The starting design is a 93-residue minibinder that rests its second and fourth helices against MJ1213, an uncharacterized protein from Methanocaldococcus jannaschii.

Target sequence: MKDRKILNEILSNTINELNLNDKKANIKIKIKPLKRKIASISLTNKTIYINKNILPYLSDEEIRFILAHELLHLKYGKYHINEFEEELLFLFPNKEAILINLINKLHQKK

Starting design: SPREYLRGMSPRELLRELLDFLLYLMSGSEPDDDDGLSDEAIEFLKELILRLVKFGMEEIPEKIIQIFQRYRPRAYRRFRRRYPFVRRFEERQ

Modelled complex:
């Protein structure tokens, strides 16, 4: 299982990369069993929920990608608008490979 | 229409669209309601799968179908009822 210190470090670095440091709301990570999602963000609670059942199989890069994806919803809202997609691809030019690896892990998990 | 939007796309472009659809399905801030997928979204997924299969690319579509079935079973039942051909990609018992 990933150390909570590592998760918070990845989160802090990702917030910096997305220029979200000056937001007054602190963003928290909560690990819980999610039925239908890899992760989700509550904009009301300023909390990212990570699926407890999937987390042990994720690499640090995949966690960084998932956190960045959820944080972009905070920046741009719930829709994947052009600016959302452009910023995600800038940070992750290997997005296709990351998504393929995630598919394989989700597919293998029972 | 999904057919017109996807016309002429290369296998790589189709794969990218399918991977983006997975992100839509599996992440984000929306409440997870199995009835939340529109008819247009379901048709879009069907067209992506058919075109990738036409190019002989079945591995990712098969995994997507099995992920869809596992994580969104009510939406998947509606999808399968409309497009029964996807049953060949389902996880074997």
């Amino acid at each position: 299982m990933k150390d909570r210190k590592i998760l918070n470090e990845i989160l802090s670095n990702t917030i910096n990369e997305l220029n979200l440091n000056d937001k007054k709301a602190n963003i928290k990570i909560k690990i819980k069993p999610l039925k239908r999602k890899i992760a989700s963000i509550s904009l009301t609670n300023k909390t990212i929920y990570i699926n407890k059942n999937i987390l042990p199989y994720l690499s640090d890069e995949e966690i960084r990608f998932i956190l960045a994806h959820e944080l972009l919803h905070l920046k741009y809202g719930k829709y994947h608008i052009n600016e959302f997609e452009e910023e995600l691809l800038f940070l992750f030019p290997n997005k296709e490979a990351i998504l393929i690896n995630l598919i394989n892990k989700l597919h293998q998990k029972k | 229409s999904p057919r017109e939007y996807l016309r002429g796309m290369s296998p790589r472009e189709l794969l990218r669209e399918l991977l983006d659809f997975l992100l839509y399905l599996m992440s984000g801030s929306e409440p997870d309601d199995d009835d939340g997928l529109s008819d247009e979204a379901i048709e879009f997924l069907k067209e992506l799968i058919l075109r990738l299969v036409k190019f002989g690319m079945e591995e990712i579509p098969e995994k997507i179908i099995q992920i869809f079935q596992r994580y969104r079973p009510r939406a998947y039942r509606r999808f399968r009822r409309r497009y029964p051909f996807v049953r060949r990609f389902e996880e074997r018992q």

Every structure and outcome here is a computer prediction, with nothing measured in a lab.

Binder L19, L22 and L23, on helix 2, cover a largely nonpolar surface formed by target F65, H69, L99, I100 and I103. Helix 4 lies across target I103, L106 and H107. Binder M26 forms a backbone hydrogen bond with target I38, and the loop after it passes target R36 and K37.

What does M26V do at the end of helix 2? Predicted affinity rises sharply, and this becomes the running best. Valine keeps methionine's backbone bond and packing with target I38 and also meets target L106, while the binder's loop gains contacts with target K37 and Y49. The short, branched side chain may let this region settle more snugly.

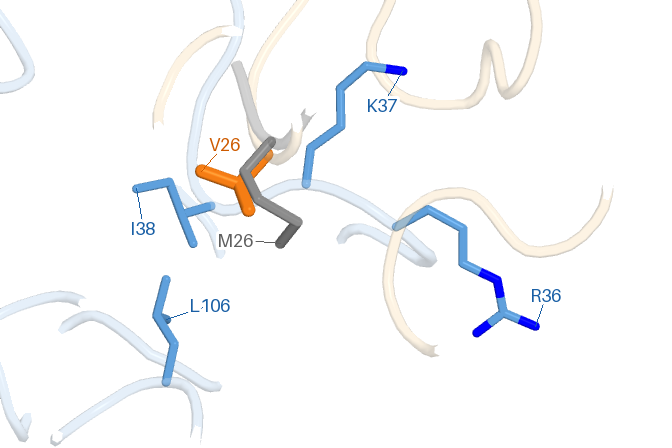
M26V beside target R36, K37, I38 and L106, with the old side chain gray, the new one orange and target residues blue. In every panel, a dashed line is a polar contact in that particular model; some don't hold up in repeat predictions, and the text doesn't count them.

How does the loop respond to E30A? Predicted affinity holds about level, so the substitution is set aside. Glutamate's backbone hydrogen bond to target K37 gives way to an alanine contact with target S42, suggesting that the acidic side chain contributes little.

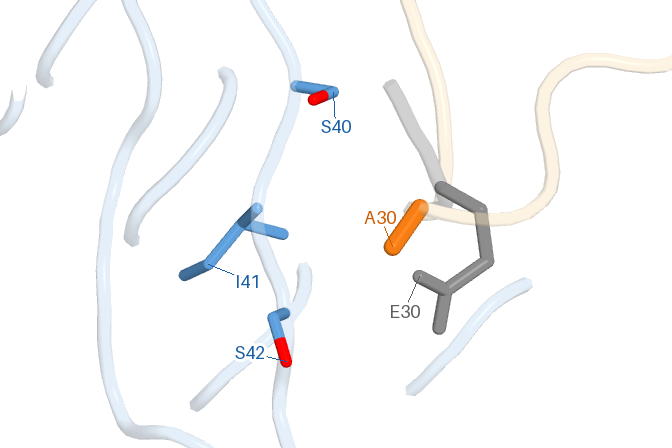
E30A with target S40, I41 and S42.

What about L22W in helix 2? The variant is expected to be a weaker binder and is dropped. Leucine touches target L99 and I103, and tryptophan adds L102 and L106. However, binder V26 loses target L106, and binder S27 and G28 lose hydrogen bonds to target E70 and I41. The larger ring seems to gain its contacts at its neighbors' expense.

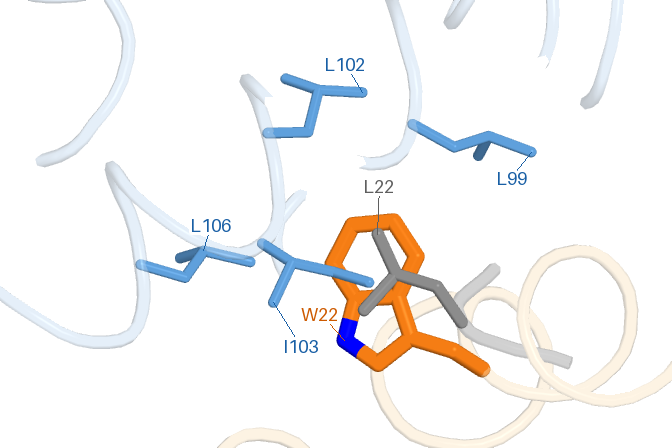
L22W among target L99, L102, I103 and L106.

What follows from S29P in the loop and I67E in helix 4? The pair brings a predicted loss. Proline reaches target I41, L43 and H73, where serine made only glancing contact. But isoleucine covered target I103, L106 and H107, and glutamate retains only L106. A charge on that largely nonpolar patch is a plausible cause, though the trial cannot separate the substitutions.

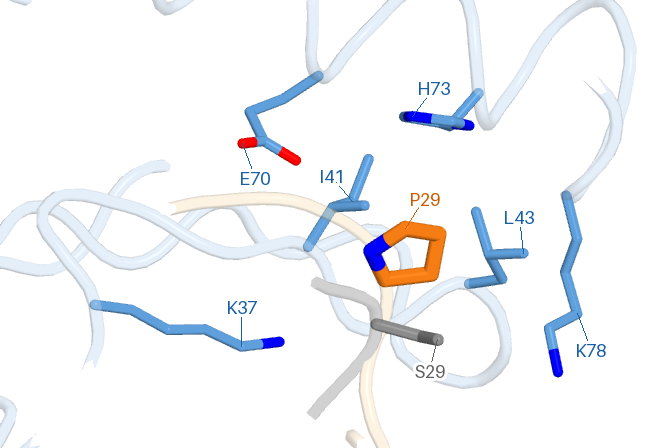
S29P with nearby target residues, including I41, L43 and H73.

How do L23T in helix 2 and S29F in the loop fare? Predicted affinity falls. Phenylalanine spreads much farther than serine, from target I41 and L43 to H73 and K78. Threonine hydrogen-bonds to target H69 and H80 but gives up leucine's contact with F65. The new polar bonds may not repay the lost hydrophobic packing, although either substitution could be responsible.

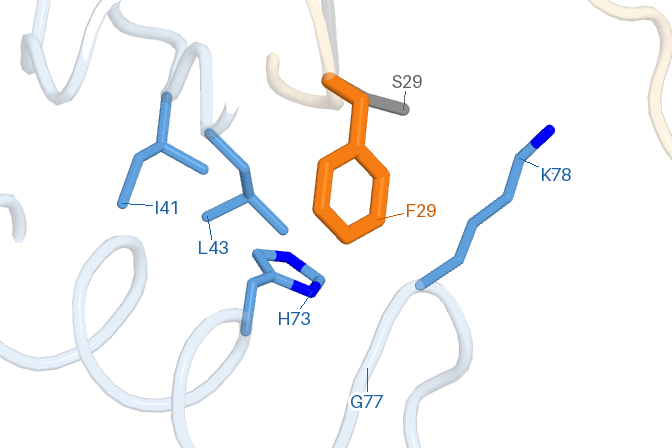
S29F against target I41, L43, H73, G77 and K78.

What happens with G28W in the loop? It is predicted to destabilize the complex. Glycine bonds backbone to backbone with I41 on a target strand, whereas tryptophan loses that bond and merely grazes target K37. Having no side chain, glycine probably allows a close approach or bend that tryptophan cannot.

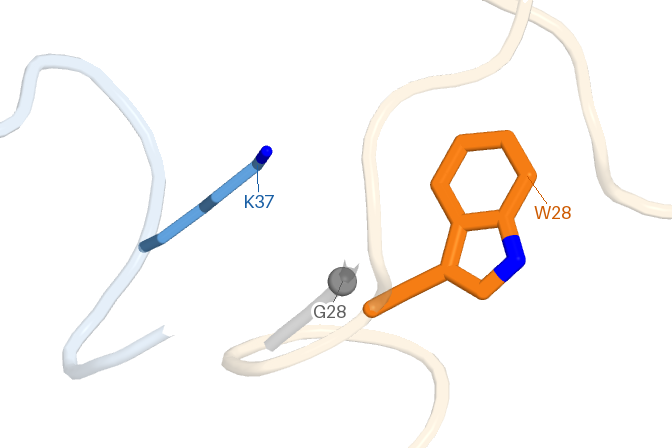
G28W near target K37.

And D32W in the loop with Q66L in helix 4? Predicted binding is essentially unchanged, and neither is kept. Like the aspartate, tryptophan only skims the target. Leucine gives up glutamine's hydrogen bond to target H107, so that bond appears dispensable, at least in this pairing.

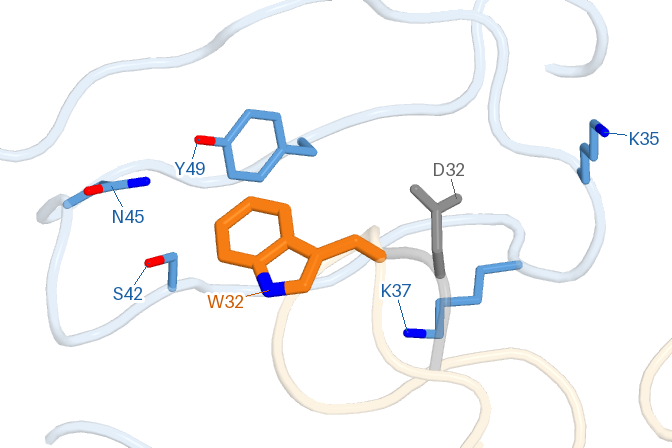
D32W with target K35, K37, S42, N45 and Y49.

What if helix 2 takes L22W and V26M together? Predicted affinity rises, giving a new running best. Tryptophan extends leucine's contacts with target L99 and I103 to I38, L102 and L106. The restored methionine holds target I38 but lacks valine's contact with L106.

The same tryptophan was a predicted loss beside V26, so its value depends on its neighbor, perhaps because W22 and V26 compete for room at target L106. The design carried forward is simply the starting sequence with L22W.

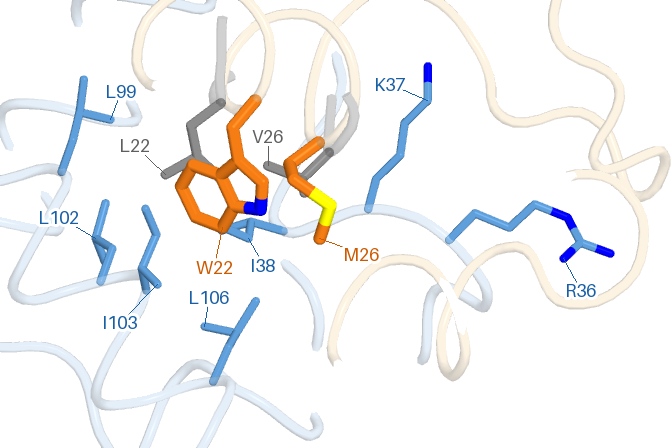
L22W and V26M with target residues including I38, L99, L102, I103 and L106.

Where do L19Y in helix 2 and D34W in the loop lead? They give a predicted loss. Tyrosine keeps leucine's contacts with target E96 and I100 but exchanges L99 for I103, and binder I60 parts from target I100. Position 34 only brushes target R36 either way, which makes a poor fit of the bulkier tyrosine the likelier, though unproven, explanation.

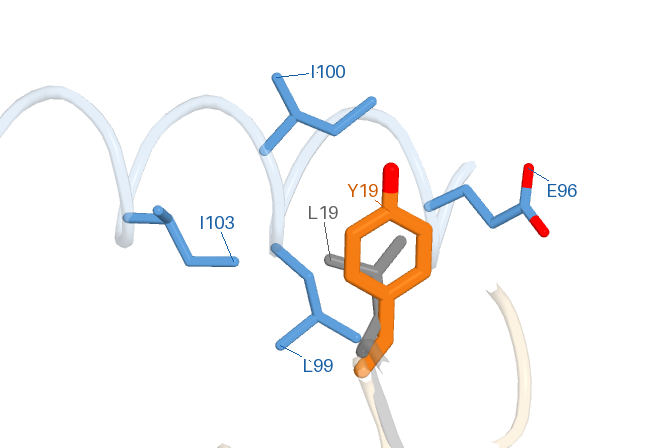
L19Y beside target E96, L99, I100 and I103.

What is the effect of E30I in the loop? Predicted affinity stays about the same, and the running best stands. Isoleucine settles against target S40 and Y49, where glutamate hardly engaged the target. The added packing brings no evident benefit, and the contacts do not show why.

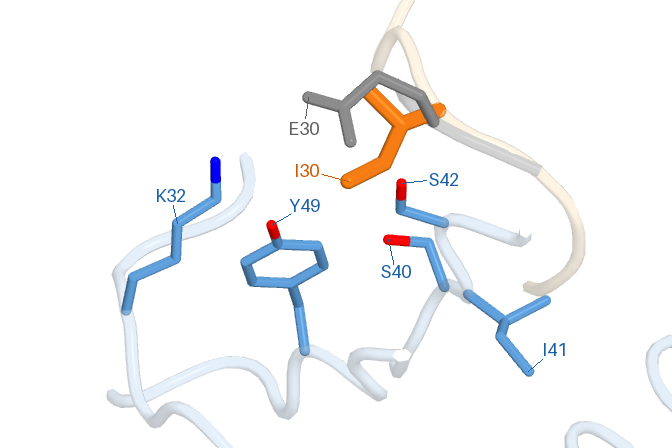
E30I with target K32, S40, I41, S42 and Y49.

How does the design take L19K in helix 2 with S29Y in the loop? It is expected to be a far weaker binder. Lysine forms a salt bridge with target E96 but loses leucine's contact with I100. Tyrosine trades serine's backbone bond to target K37 for contacts with L43, H73 and K78. Binder W22 also loses target L99, and binder G28 its bond to target I41. A charge amid hydrophobic packing, a displaced loop, or both may outweigh the salt bridge.

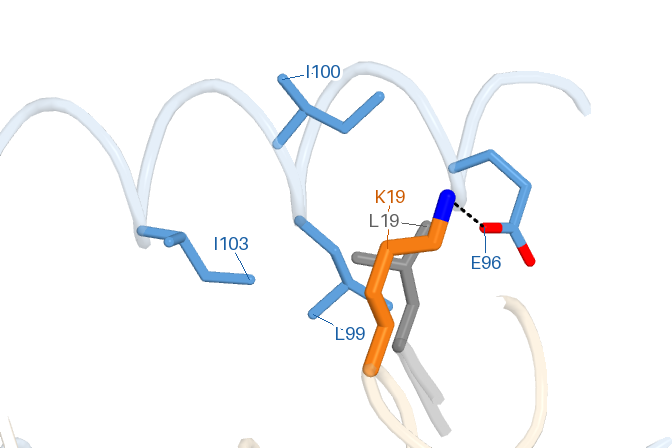
L19K beside target E96, L99, I100 and I103.

What comes of G28L in the loop and R70L in helix 4? Predicted affinity falls, and the binder shifts on the target. Replacing glycine again removes the backbone bond to target I41, and binder M26 lets go of target I38. At position 70, arginine's hydrogen bonds to the backbone of target L106 and H107 give way to contacts with R36 and K110. The result echoes G28W, though R70L may contribute.

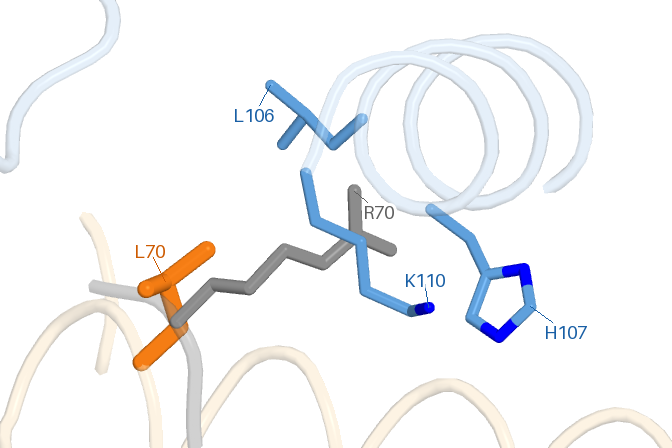
R70L with target L106, H107 and K110.

What about D32E in the loop with Y71Q in helix 4? There is no clear predicted change, and the pair is left behind. Glutamate, longer than the loosely engaged aspartate, makes salt bridges to target R36 and K37. Glutamine keeps tyrosine's hold on target R36 but loses L106. These effects could cancel, or both could be small.

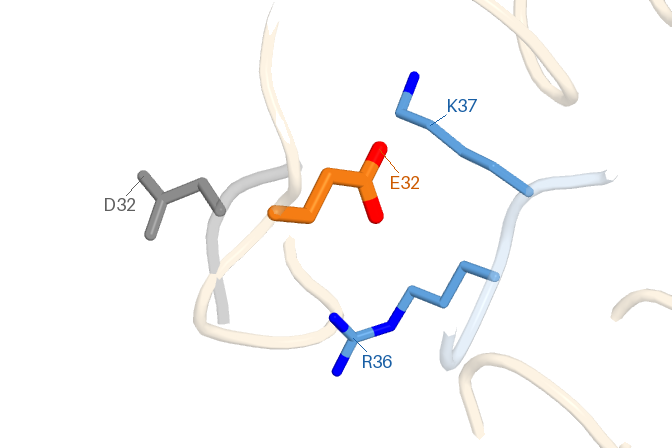
D32E next to target R36 and K37.

How do S29D in the loop and Q66R in helix 4 compare with the running best? Predicted affinity is similar, so neither is adopted. Aspartate swaps serine's backbone bond to target K37 for contact with I41. Arginine stays against target H107 without glutamine's hydrogen bond, again suggesting that this bond is optional.

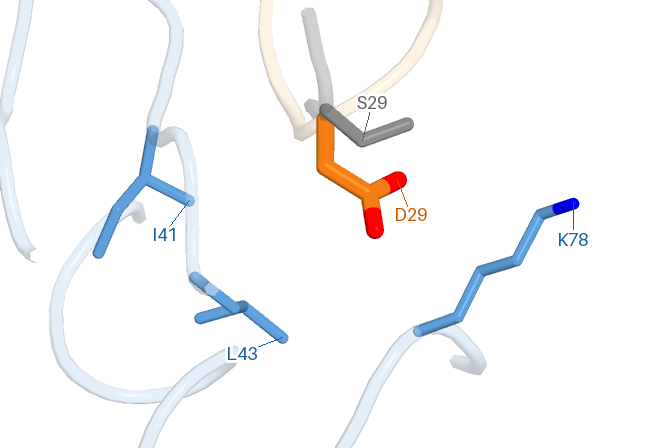
S29D with target I41, L43 and K78.

What happens when helix 4 receives K63E and Y71V? The predicted loss is large. Lysine had lain across target I103 and H107 and hydrogen-bonded to N104, while tyrosine touched target R36 and L106. The variant cannot be placed reliably on the target, so its contacts offer no explanation. The charge reversal, the loss of the aromatic ring, or both could be at fault.

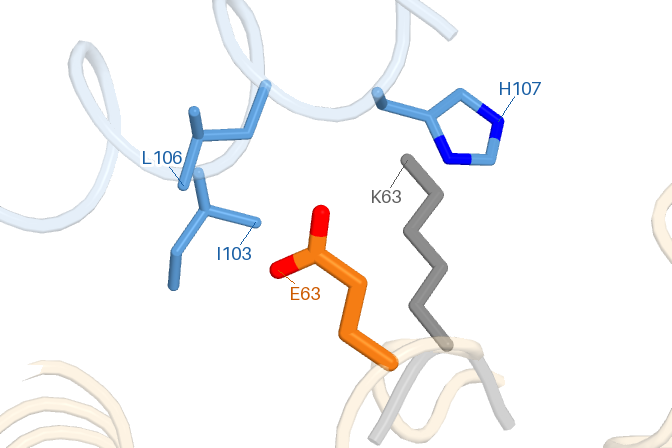
K63E near target I103, L106 and H107, with the old binder overlaid on the new pose.

What does the loop substitution E30A do now that W22 and M26 are present? Predicted affinity is again about level, and E30 stays. Alanine makes a backbone bond to target K37, where glutamate only brushed S40 and I41. Binder G28 switches its bond from target I41 to K37, so the loop seems to have several comparable arrangements.

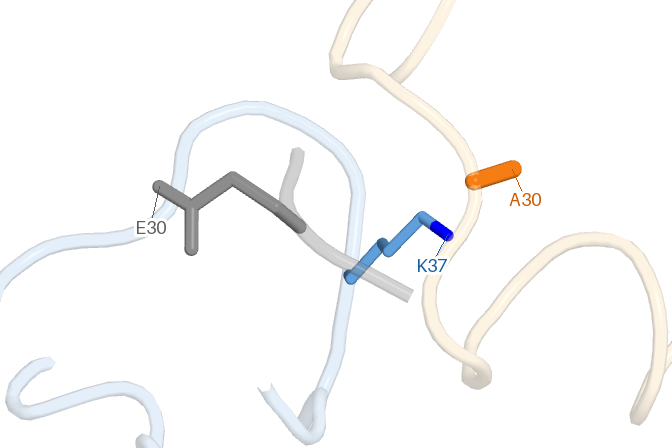
E30A near target K37, with the old binder overlaid on the new pose.

How do S27T and P31D play out in the loop? They give a slight predicted gain and are kept. Threonine exchanges serine's hydrogen bond to target H69 for a backbone bond to K37 and packing against I38, plausibly helped by its extra methyl group. Proline had grazed target S40, and aspartate finds no lasting partner. The contacts point toward threonine, but removing proline could also relax the loop.

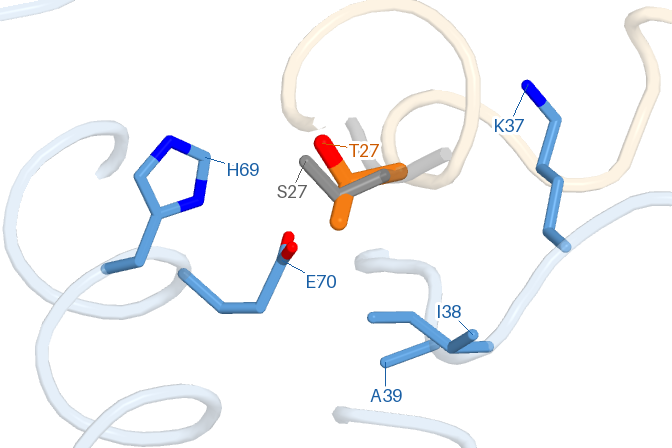
S27T with target K37, I38, A39, H69 and E70.

That design is the overall best. It carries L22W, S27T and P31D, and is expected to be a far stronger binder than the starting design.

Final design: SPREYLRGMSPRELLRELLDFWLYLMTGSEDDDDDGLSDEAIEFLKELILRLVKFGMEEIPEKIIQIFQRYRPRAYRRFRRRYPFVRRFEERQ

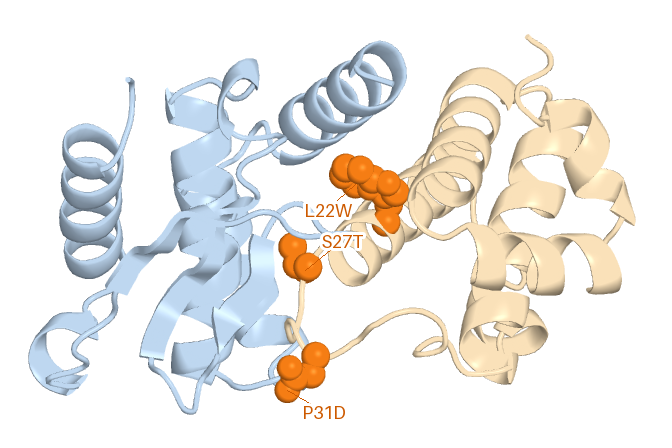
The whole final complex, with the target pale blue, the binder pale orange and side chains that differ from the start as orange spheres.

For this target, the predictions favor broad hydrophobic coverage of its helix from L99 to L106. On the binder, that means tryptophan at 22 paired with methionine at 26. Valine at 26 is favored beside L22, but combines poorly with W22. Leucines at 19 and 23 and isoleucine at 67 fill out the nonpolar face, with K63, R70 and Y71 around it. Keeping these is the cautious choice, since they were only ever changed alongside another residue.

The predictions also favor backbone hydrogen bonds along target K37 to I41, with glycine at binder position 28 and a small residue such as threonine or serine at 27. Binder positions 30, 32 and 66 tolerate the substitutions tried without a predicted gain. The changes to avoid are bulk at 28 and, more tentatively, charge at 19 or 67, rings at 19 or 29, and K63E with Y71V. Extra contacts from a larger side chain are a poor guide on their own, so check what its neighbors give up.